The target is lactoylglutathione lyase.

Target sequence: MTLNMIVPLEVGIAVRDLPRMRRFYEQVLGFAFVSEVAVPAASAMQAAMHAGGYTAVRLQTNHGERIKLLAPVQAPAPAAAPEYILDKANSTYLTFIVDDIQATVDKLLAADVEFLTGPQRIEVRPGTYLAFCRDPEGNVLEIVQYADIAAYRPDLQLRTA

Starting binder sequence: MSLRKYGLRSPSAIYFAPAADPGFIIRYSDAAYQGMSDEDLRIMLEILDEARKGDDPLVRRLAEETMQDIRRVLREKRRRQ

Predicted complex (target, then binder):
């Protein structure tokens, strides 16, 4: 394996409005705050991140994955959303596999989250449910429930947790 | 097995390196500071005080905010003693 990873994957997200995006991920999705880092312009340029400085906020899921909200001093240009998620290359999204998808969808709808799939989960095949929504800056998020999670992830010991 | 989250190792270990790099400021949660010794927190205040005098406005702002957090935590720790 070329990558000998020792901790869970982290995902970086460029943001325009850091306080708004923090409120969403921390208070609506329930991520835990880990740290905030100020990166000066010289370091940001050397790393090909930005011509000026930026702020990085590290947030963590209850399973240890981390998201980095990355706010450059000059906000990135807003991105137009395609009509369908797969219509534009270099698009990625995050998937959150949850215990009760409809309860999650209902809570997010109550928080005024935009759902591309409407107010109800979609059963795409027996026992597999999904819904797609957007964060406040239009990044696509997928919520998923598997009726038989052990069949989907036989590589994990899900009965011990 | 421990109920503690993954990532048990604190980034503050880097913070105490003798050649601390003044180019980066890291602000942690109040809970993280509460788990540090008072002496370590006071050393961090000295480092942050130097950082807030620098040229980079992001670094200055974050250093000032982090110092406020640490001072608040130190007051809270004294009340619990």
């Amino acid at each position: 394996m070329t990558l000998n990873m020792i901790v869970p994957l982290e995902v970086g997200i460029a943001v325009r409005d850091l306080p708004r995006m923090r409120r969403f991920y921390e208070q609506v999705l329930g991520f835990a705050f880990v740290s905030e880092v100020a990166v000066p312009a010289a370091s940001a340029m050397q790393a090909a991140m930005h011509a000026g400085g930026y702020t990085a906020v590290r947030l963590q899921t209850n399973h240890g994955e981390r998201i980095k909200l990355l706010a450059p001093v000059q906000a990135p240009a807003p991105a137009a959303a395609p009509e369908y998620i797969l219509d534009k290359a270099n698009s990625t999204y995050l998937t959150f596999i949850v215990d009760d998808i409809q309860a999650t969808v209902d809570k997010l709808l109550a928080a005024d989250v935009e759902f591309l799939t409407g107010p109800q989960r979609i059963e795409v095949r027996p026992g597999t449910y999904l819904a797609f929504c957007r964060d406040p800056e239009g990044n696509v998020l997928e919520i998923v429930q598997y009726a038989d999670i052990a069949a989907y992830r036989p590589d994990l010991q899900l009965r011990t947790a | 097995m421990s109920l503690r989250k993954y990532g048990l190792r604190s980034p503050s270990a880097i913070y105490f390196a003798p050649a601390a790099d003044p180019g980066f400021i890291i602000r942690y949660s109040d809970a993280a500071y509460q788990g540090m010794s008072d002496e370590d927190l006071r050393i961090m205040l000295e480092i942050l005080d130097e950082a807030r005098k620098g040229d980079d406005p992001l670094v200055r702002r974050l250093a000032e905010e982090t110092m406020q957090d640490i001072r608040r935590v130190l007051r809270e720790k004294r009340r619990r003693q």

All structures and binding effects described here were computed, and none were measured.

## Trial 1: F24->Y and I26->M

Given the binder changes F24->Y and I26->M, predicted binding dropped. Loop residue F24 had rested against target V39, P40 and S43, and strand residue I26 against target V37. With a hydroxyl added to one and a flexible chain replacing the other, the binder could not be placed reliably. Either change may have disturbed this largely nonpolar contact.

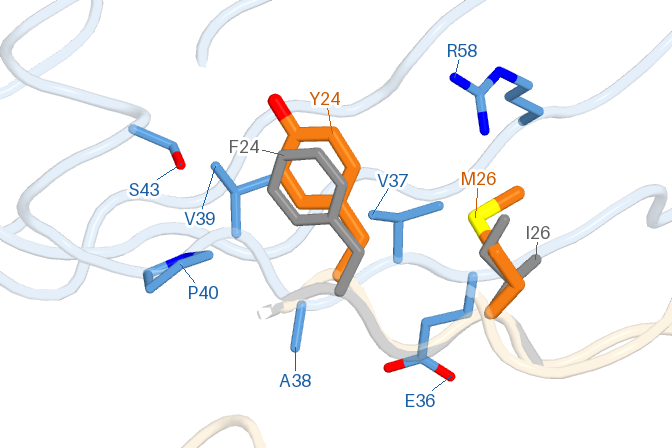
F24->Y and I26->M near target V37, V39, P40 and S43, with old side chains gray, new ones orange and target residues blue. Dashes in these pictures mark polar contacts in a single prediction; the text goes by what most predictions agree on, which may be fewer bonds.

## Trial 2: R61->H and L62->H

The binder with R61->H and L62->H was expected to bind about as avidly as the parent sequence, which was retained. In this binder helix, H61 lost arginine's marginal contact with target T55, while H62 covered target E36, V37 and A38 as leucine had. Gains elsewhere, including a hydrogen bond from binder D56 to the target A41 backbone, may have offset the lost backbone bond between binder I25 and target A38.

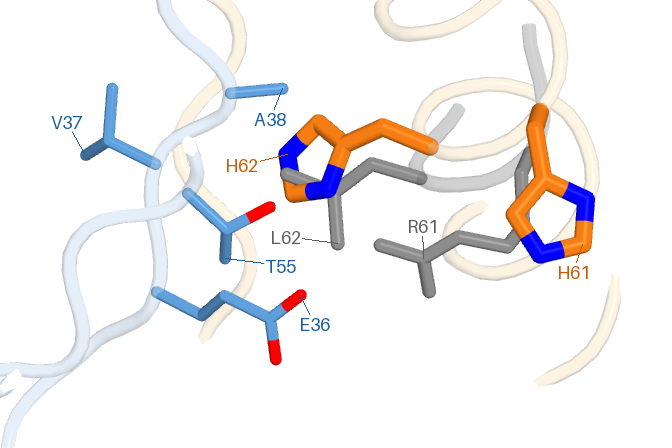
R61->H and L62->H beside target E36, V37, A38 and T55.

## Trial 3: I25->F and V59->E

Together, I25->F and V59->E hindered predicted binding. Binder I25 had hydrogen-bonded backbone to backbone with target A38, which V59 grazed. No dependable binding position remained. Either a bulky ring on the strand or a charge near that small nonpolar residue could have been responsible.

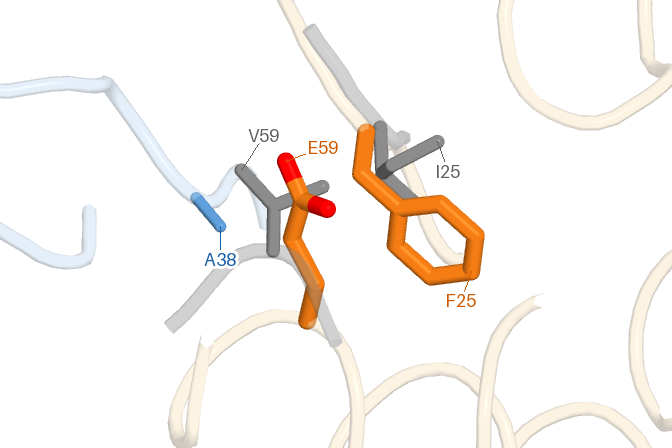
I25->F and V59->E near target A38.

## Trial 4: R27->E and V59->S

The binder with R27->E and V59->S underperformed the parent sequence in the prediction, and its placement became uncertain. R27 had held target E36 through both a backbone hydrogen bond and a salt bridge. Glutamate would turn that attraction into repulsion, a plausible cause, although V59->S also put a polar group near target A38.

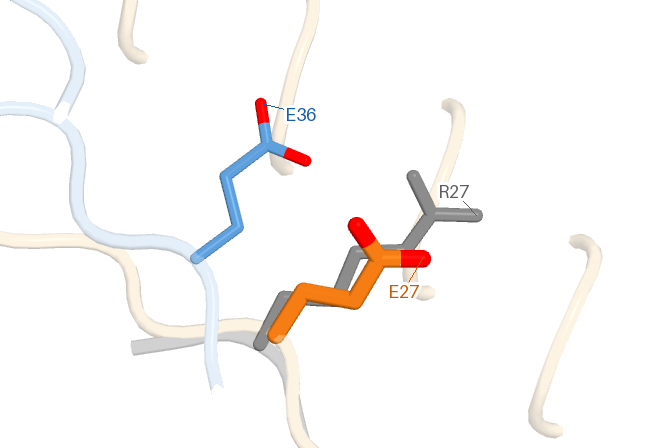
R27->E beside target E36.

## Trial 5: F24->Y and L62->R

With F24->Y and L62->R in place, the modelled binder appeared to underperform the parent sequence. F24 had lain against target V39, P40 and S43, and L62 against target E36, V37 and A38, but the variant had no well-defined binding position. Tyrosine 24 had now accompanied two losses, though never alone.

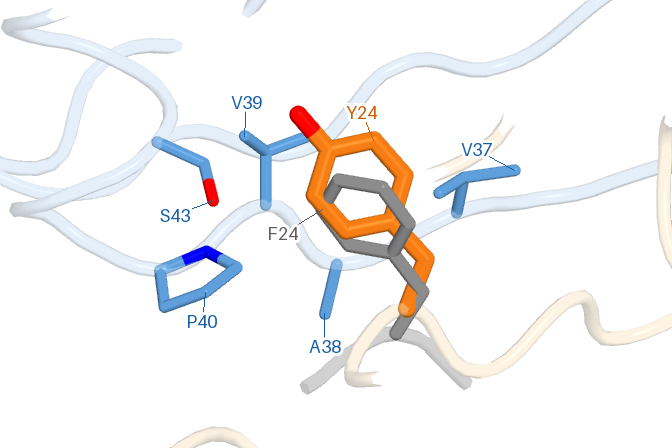
F24->Y near target V39, P40 and S43.

## Trial 6: F24->M and D30->R

Swapping in F24->M and D30->R left a stronger predicted binder, which became the parent sequence. M24 contacted target V37 in place of V39, P40 and S43, and binder V59 gained contact with target P40. Residue 30 had no lasting contact before or after. Flexible methionine may have let the surfaces settle together, but the charge reversal could also have contributed.

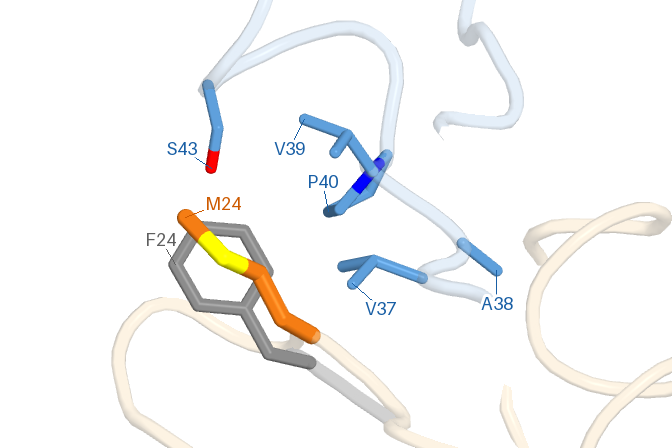
F24->M near target V37, V39, P40 and S43.

## Trial 7: P22->R and I25->M

Given P22->R and I25->M, predicted binding rose, and both were carried forward. Binder residue 22 kept its backbone hydrogen bond to target S43, and residue 25 its bond to target A38. Such bonds can survive a change of side chain. The contacts gained in trial 6 disappeared, so the interface offered no clear explanation.

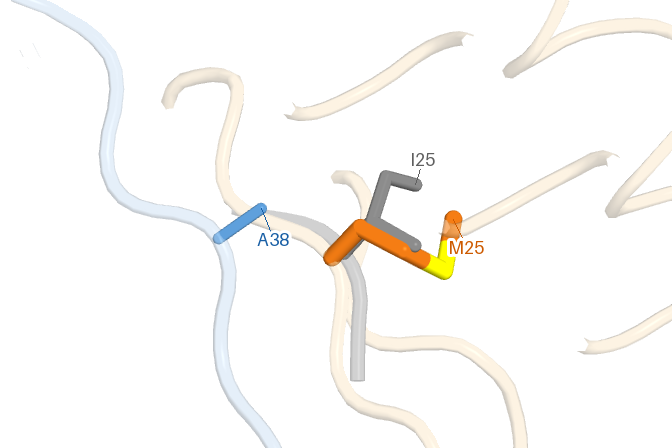
I25->M beside target A38.

## Trial 8: L62->Y

The binder with L62->Y was expected to bind far less avidly than the parent sequence. Leucine had fitted against target E36, V37 and A38, whereas tyrosine left the binder without a reliable placement. This change stood alone, so the loss belonged to it. Since the smaller histidine ring had been tolerated, limited room was a likely reason.

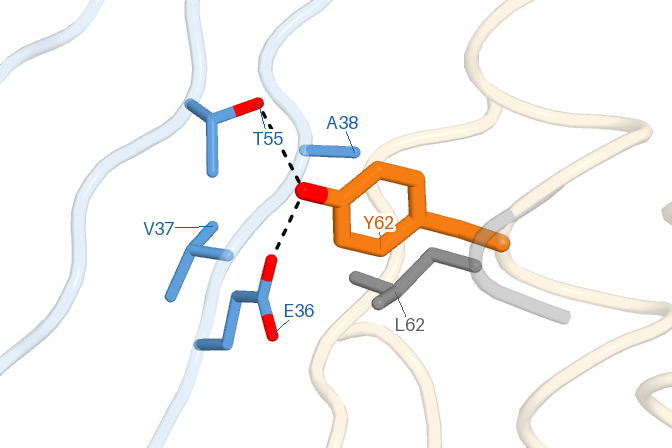
L62->Y beside target E36, V37 and A38.

## Trial 9: G23->V and L58->H

Together, G23->V and L58->H greatly hindered predicted binding. Binder G23 had only brushed target P40, while L58 had nestled against target G53, Y54 and V73. The variant's position on the target was unresolved. Valine may have restricted the loop, or polar histidine may have suited the hydrophobic patch poorly.

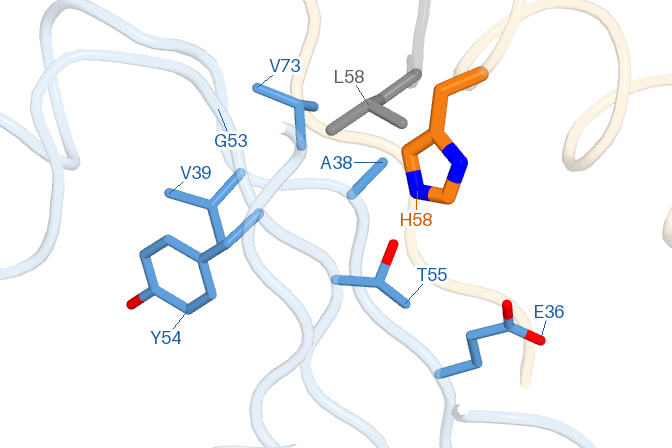
L58->H near target G53, Y54 and V73.

## Trial 10: R61->K and L62->K

The binder with R61->K and L62->K underperformed the parent sequence in the prediction. K61 lost faint contacts with target E36 and T55. K62 formed a salt bridge with target E36, and binder E65 no longer lay near that like charge, but contact with target V37 was lost. Better charge pairing apparently did not make up for leucine's fit, though K61 may have shared the cost.

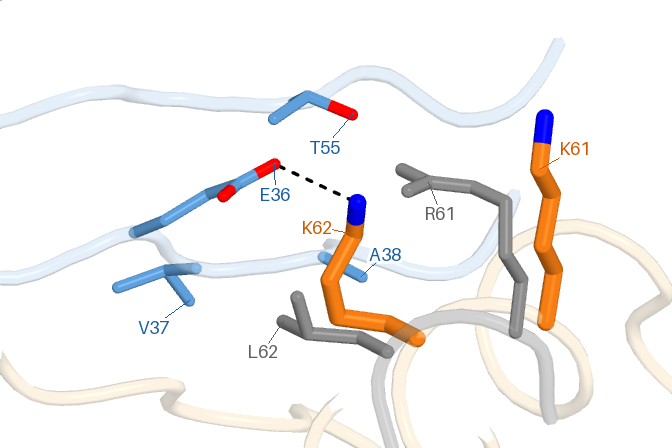
R61->K and L62->K beside target E36, V37, A38 and T55.

## Trial 11: M24->R and D56->A

With M24->R and D56->A in place, the modelled binder appeared to underperform the parent sequence. M24 by then lay against target V39, and arginine kept that contact while bringing a charge to a nonpolar neighbor. Binder D56 had leaned on target P40, which the shorter alanine scarcely reached. Either effect could have mattered.

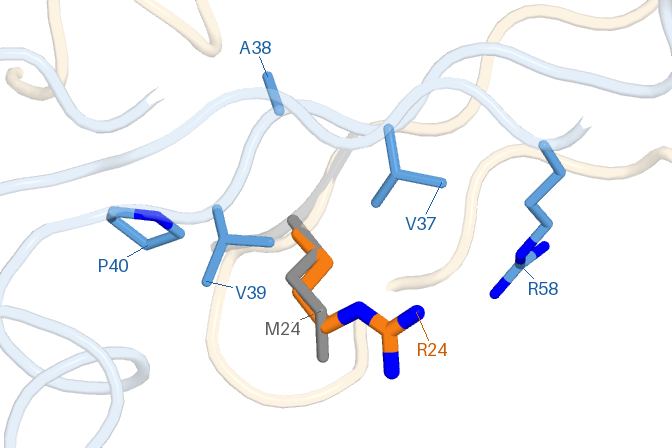
M24->R near target V39, P40 and R58.

## Trial 12: R9->K and L48->A

Swapping in R9->K and L48->A left a stronger predicted binder, the new parent sequence. Neither binder loop position 9 nor helix position 48 touched the target consistently, before or after. The contacts therefore did not explain the gain, which may have arisen within the binder's own fold.

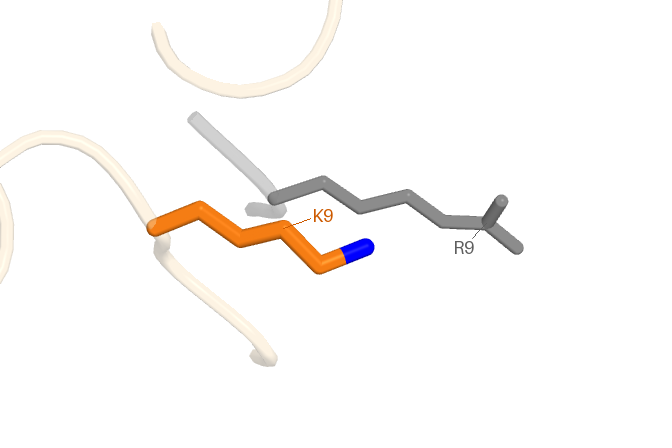
R9->K, with no target residue close enough to draw.

## Trial 13: R27->L and D56->N

Given R27->L and D56->N, predicted binding dropped sharply. L27 kept the backbone hydrogen bond to target E36 but could not form the salt bridge. N56 made only slight contact with target P40, and binder V59 lost contact with target A38. As in trial 4, the result suggested a need for positive charge at 27, although neither trial isolated it.

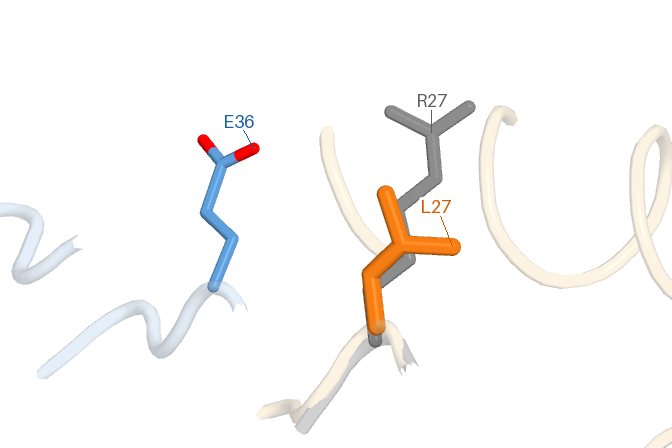
R27->L beside target E36.

## Trial 14: R22->E and I26->K

The binder with R22->E and I26->K was expected to bind far less avidly than the parent sequence. R22 by then only skimmed target P40 and S43, and E22 restored the backbone hydrogen bond to S43. K26 still touched target V37, as isoleucine had. The contacts alone did not explain the loss, but a charge against valine may have been costly.

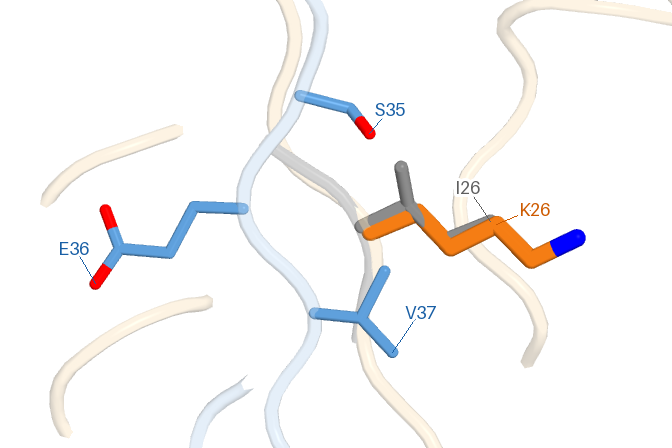
I26->K beside target S35, E36 and V37.

## Trial 15: P18->E

P18->E helped predicted binding and was kept. Neither residue at this binder helix position made lasting contact with the target. Replacing proline can relieve strain in a helix, so the benefit may have been indirect.

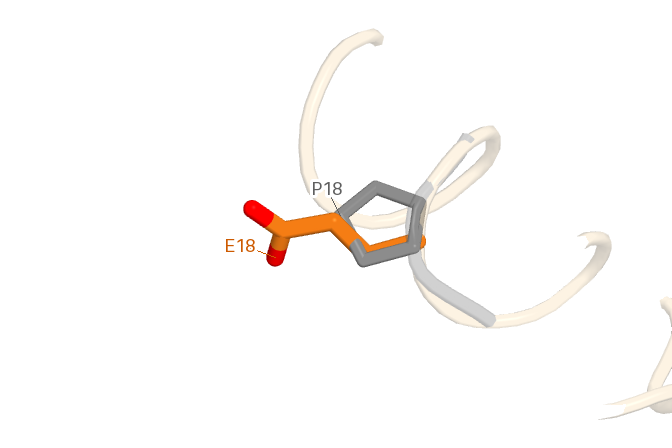
P18->E, with no target residue close enough to draw.

## What the predictions favor

The best design came from trial 15 and carried R9->K, P18->E, P22->R, F24->M, I25->M, D30->R and L48->A. It was predicted to bind far better than the starting binder, with a confidently modelled interface.

Final binder sequence: MSLRKYGLKSPSAIYFAEAADRGMMIRYSRAAYQGMSDEDLRIMLEIADEARKGDDPLVRRLAEETMQDIRRVLREKRRRQ

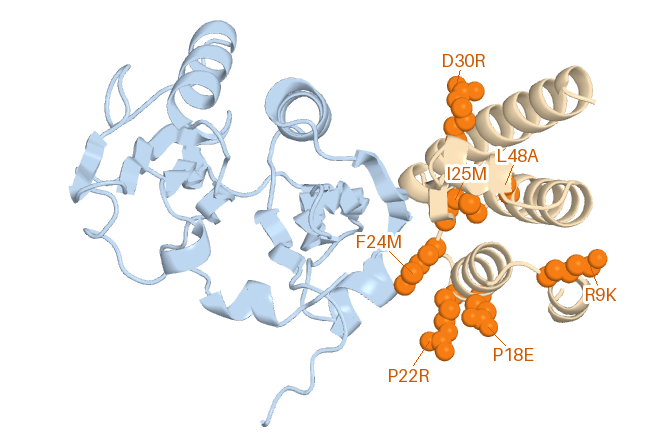
The final complex, with the target pale blue, the binder pale orange and side chains that differ from the start as orange spheres.

The predictions favor a binder strand paired with the target's strand, through backbone hydrogen bonds from M25 to target A38 and from R27 to target E36, with arginine also supplying a salt bridge. Around it, they favor moderately sized hydrophobic side chains: M24 on target V39, I26 on V37, V59 on A38, L58 on G53, Y54 and V73, and L62 across E36 to A38. Binder Y28, S29 and D56 complete the surface against target S35, F33 and P40, respectively. Binder E65 remains near the like-charged target E36.

The clearest thing to avoid is tyrosine at 62. Less certainly, because the changes came in pairs, the predictions disfavor replacing R27 or D56, putting charges at 24, 26, 59 or 62, and using tyrosine at 24, phenylalanine at 25, valine at 23 or histidine at 58.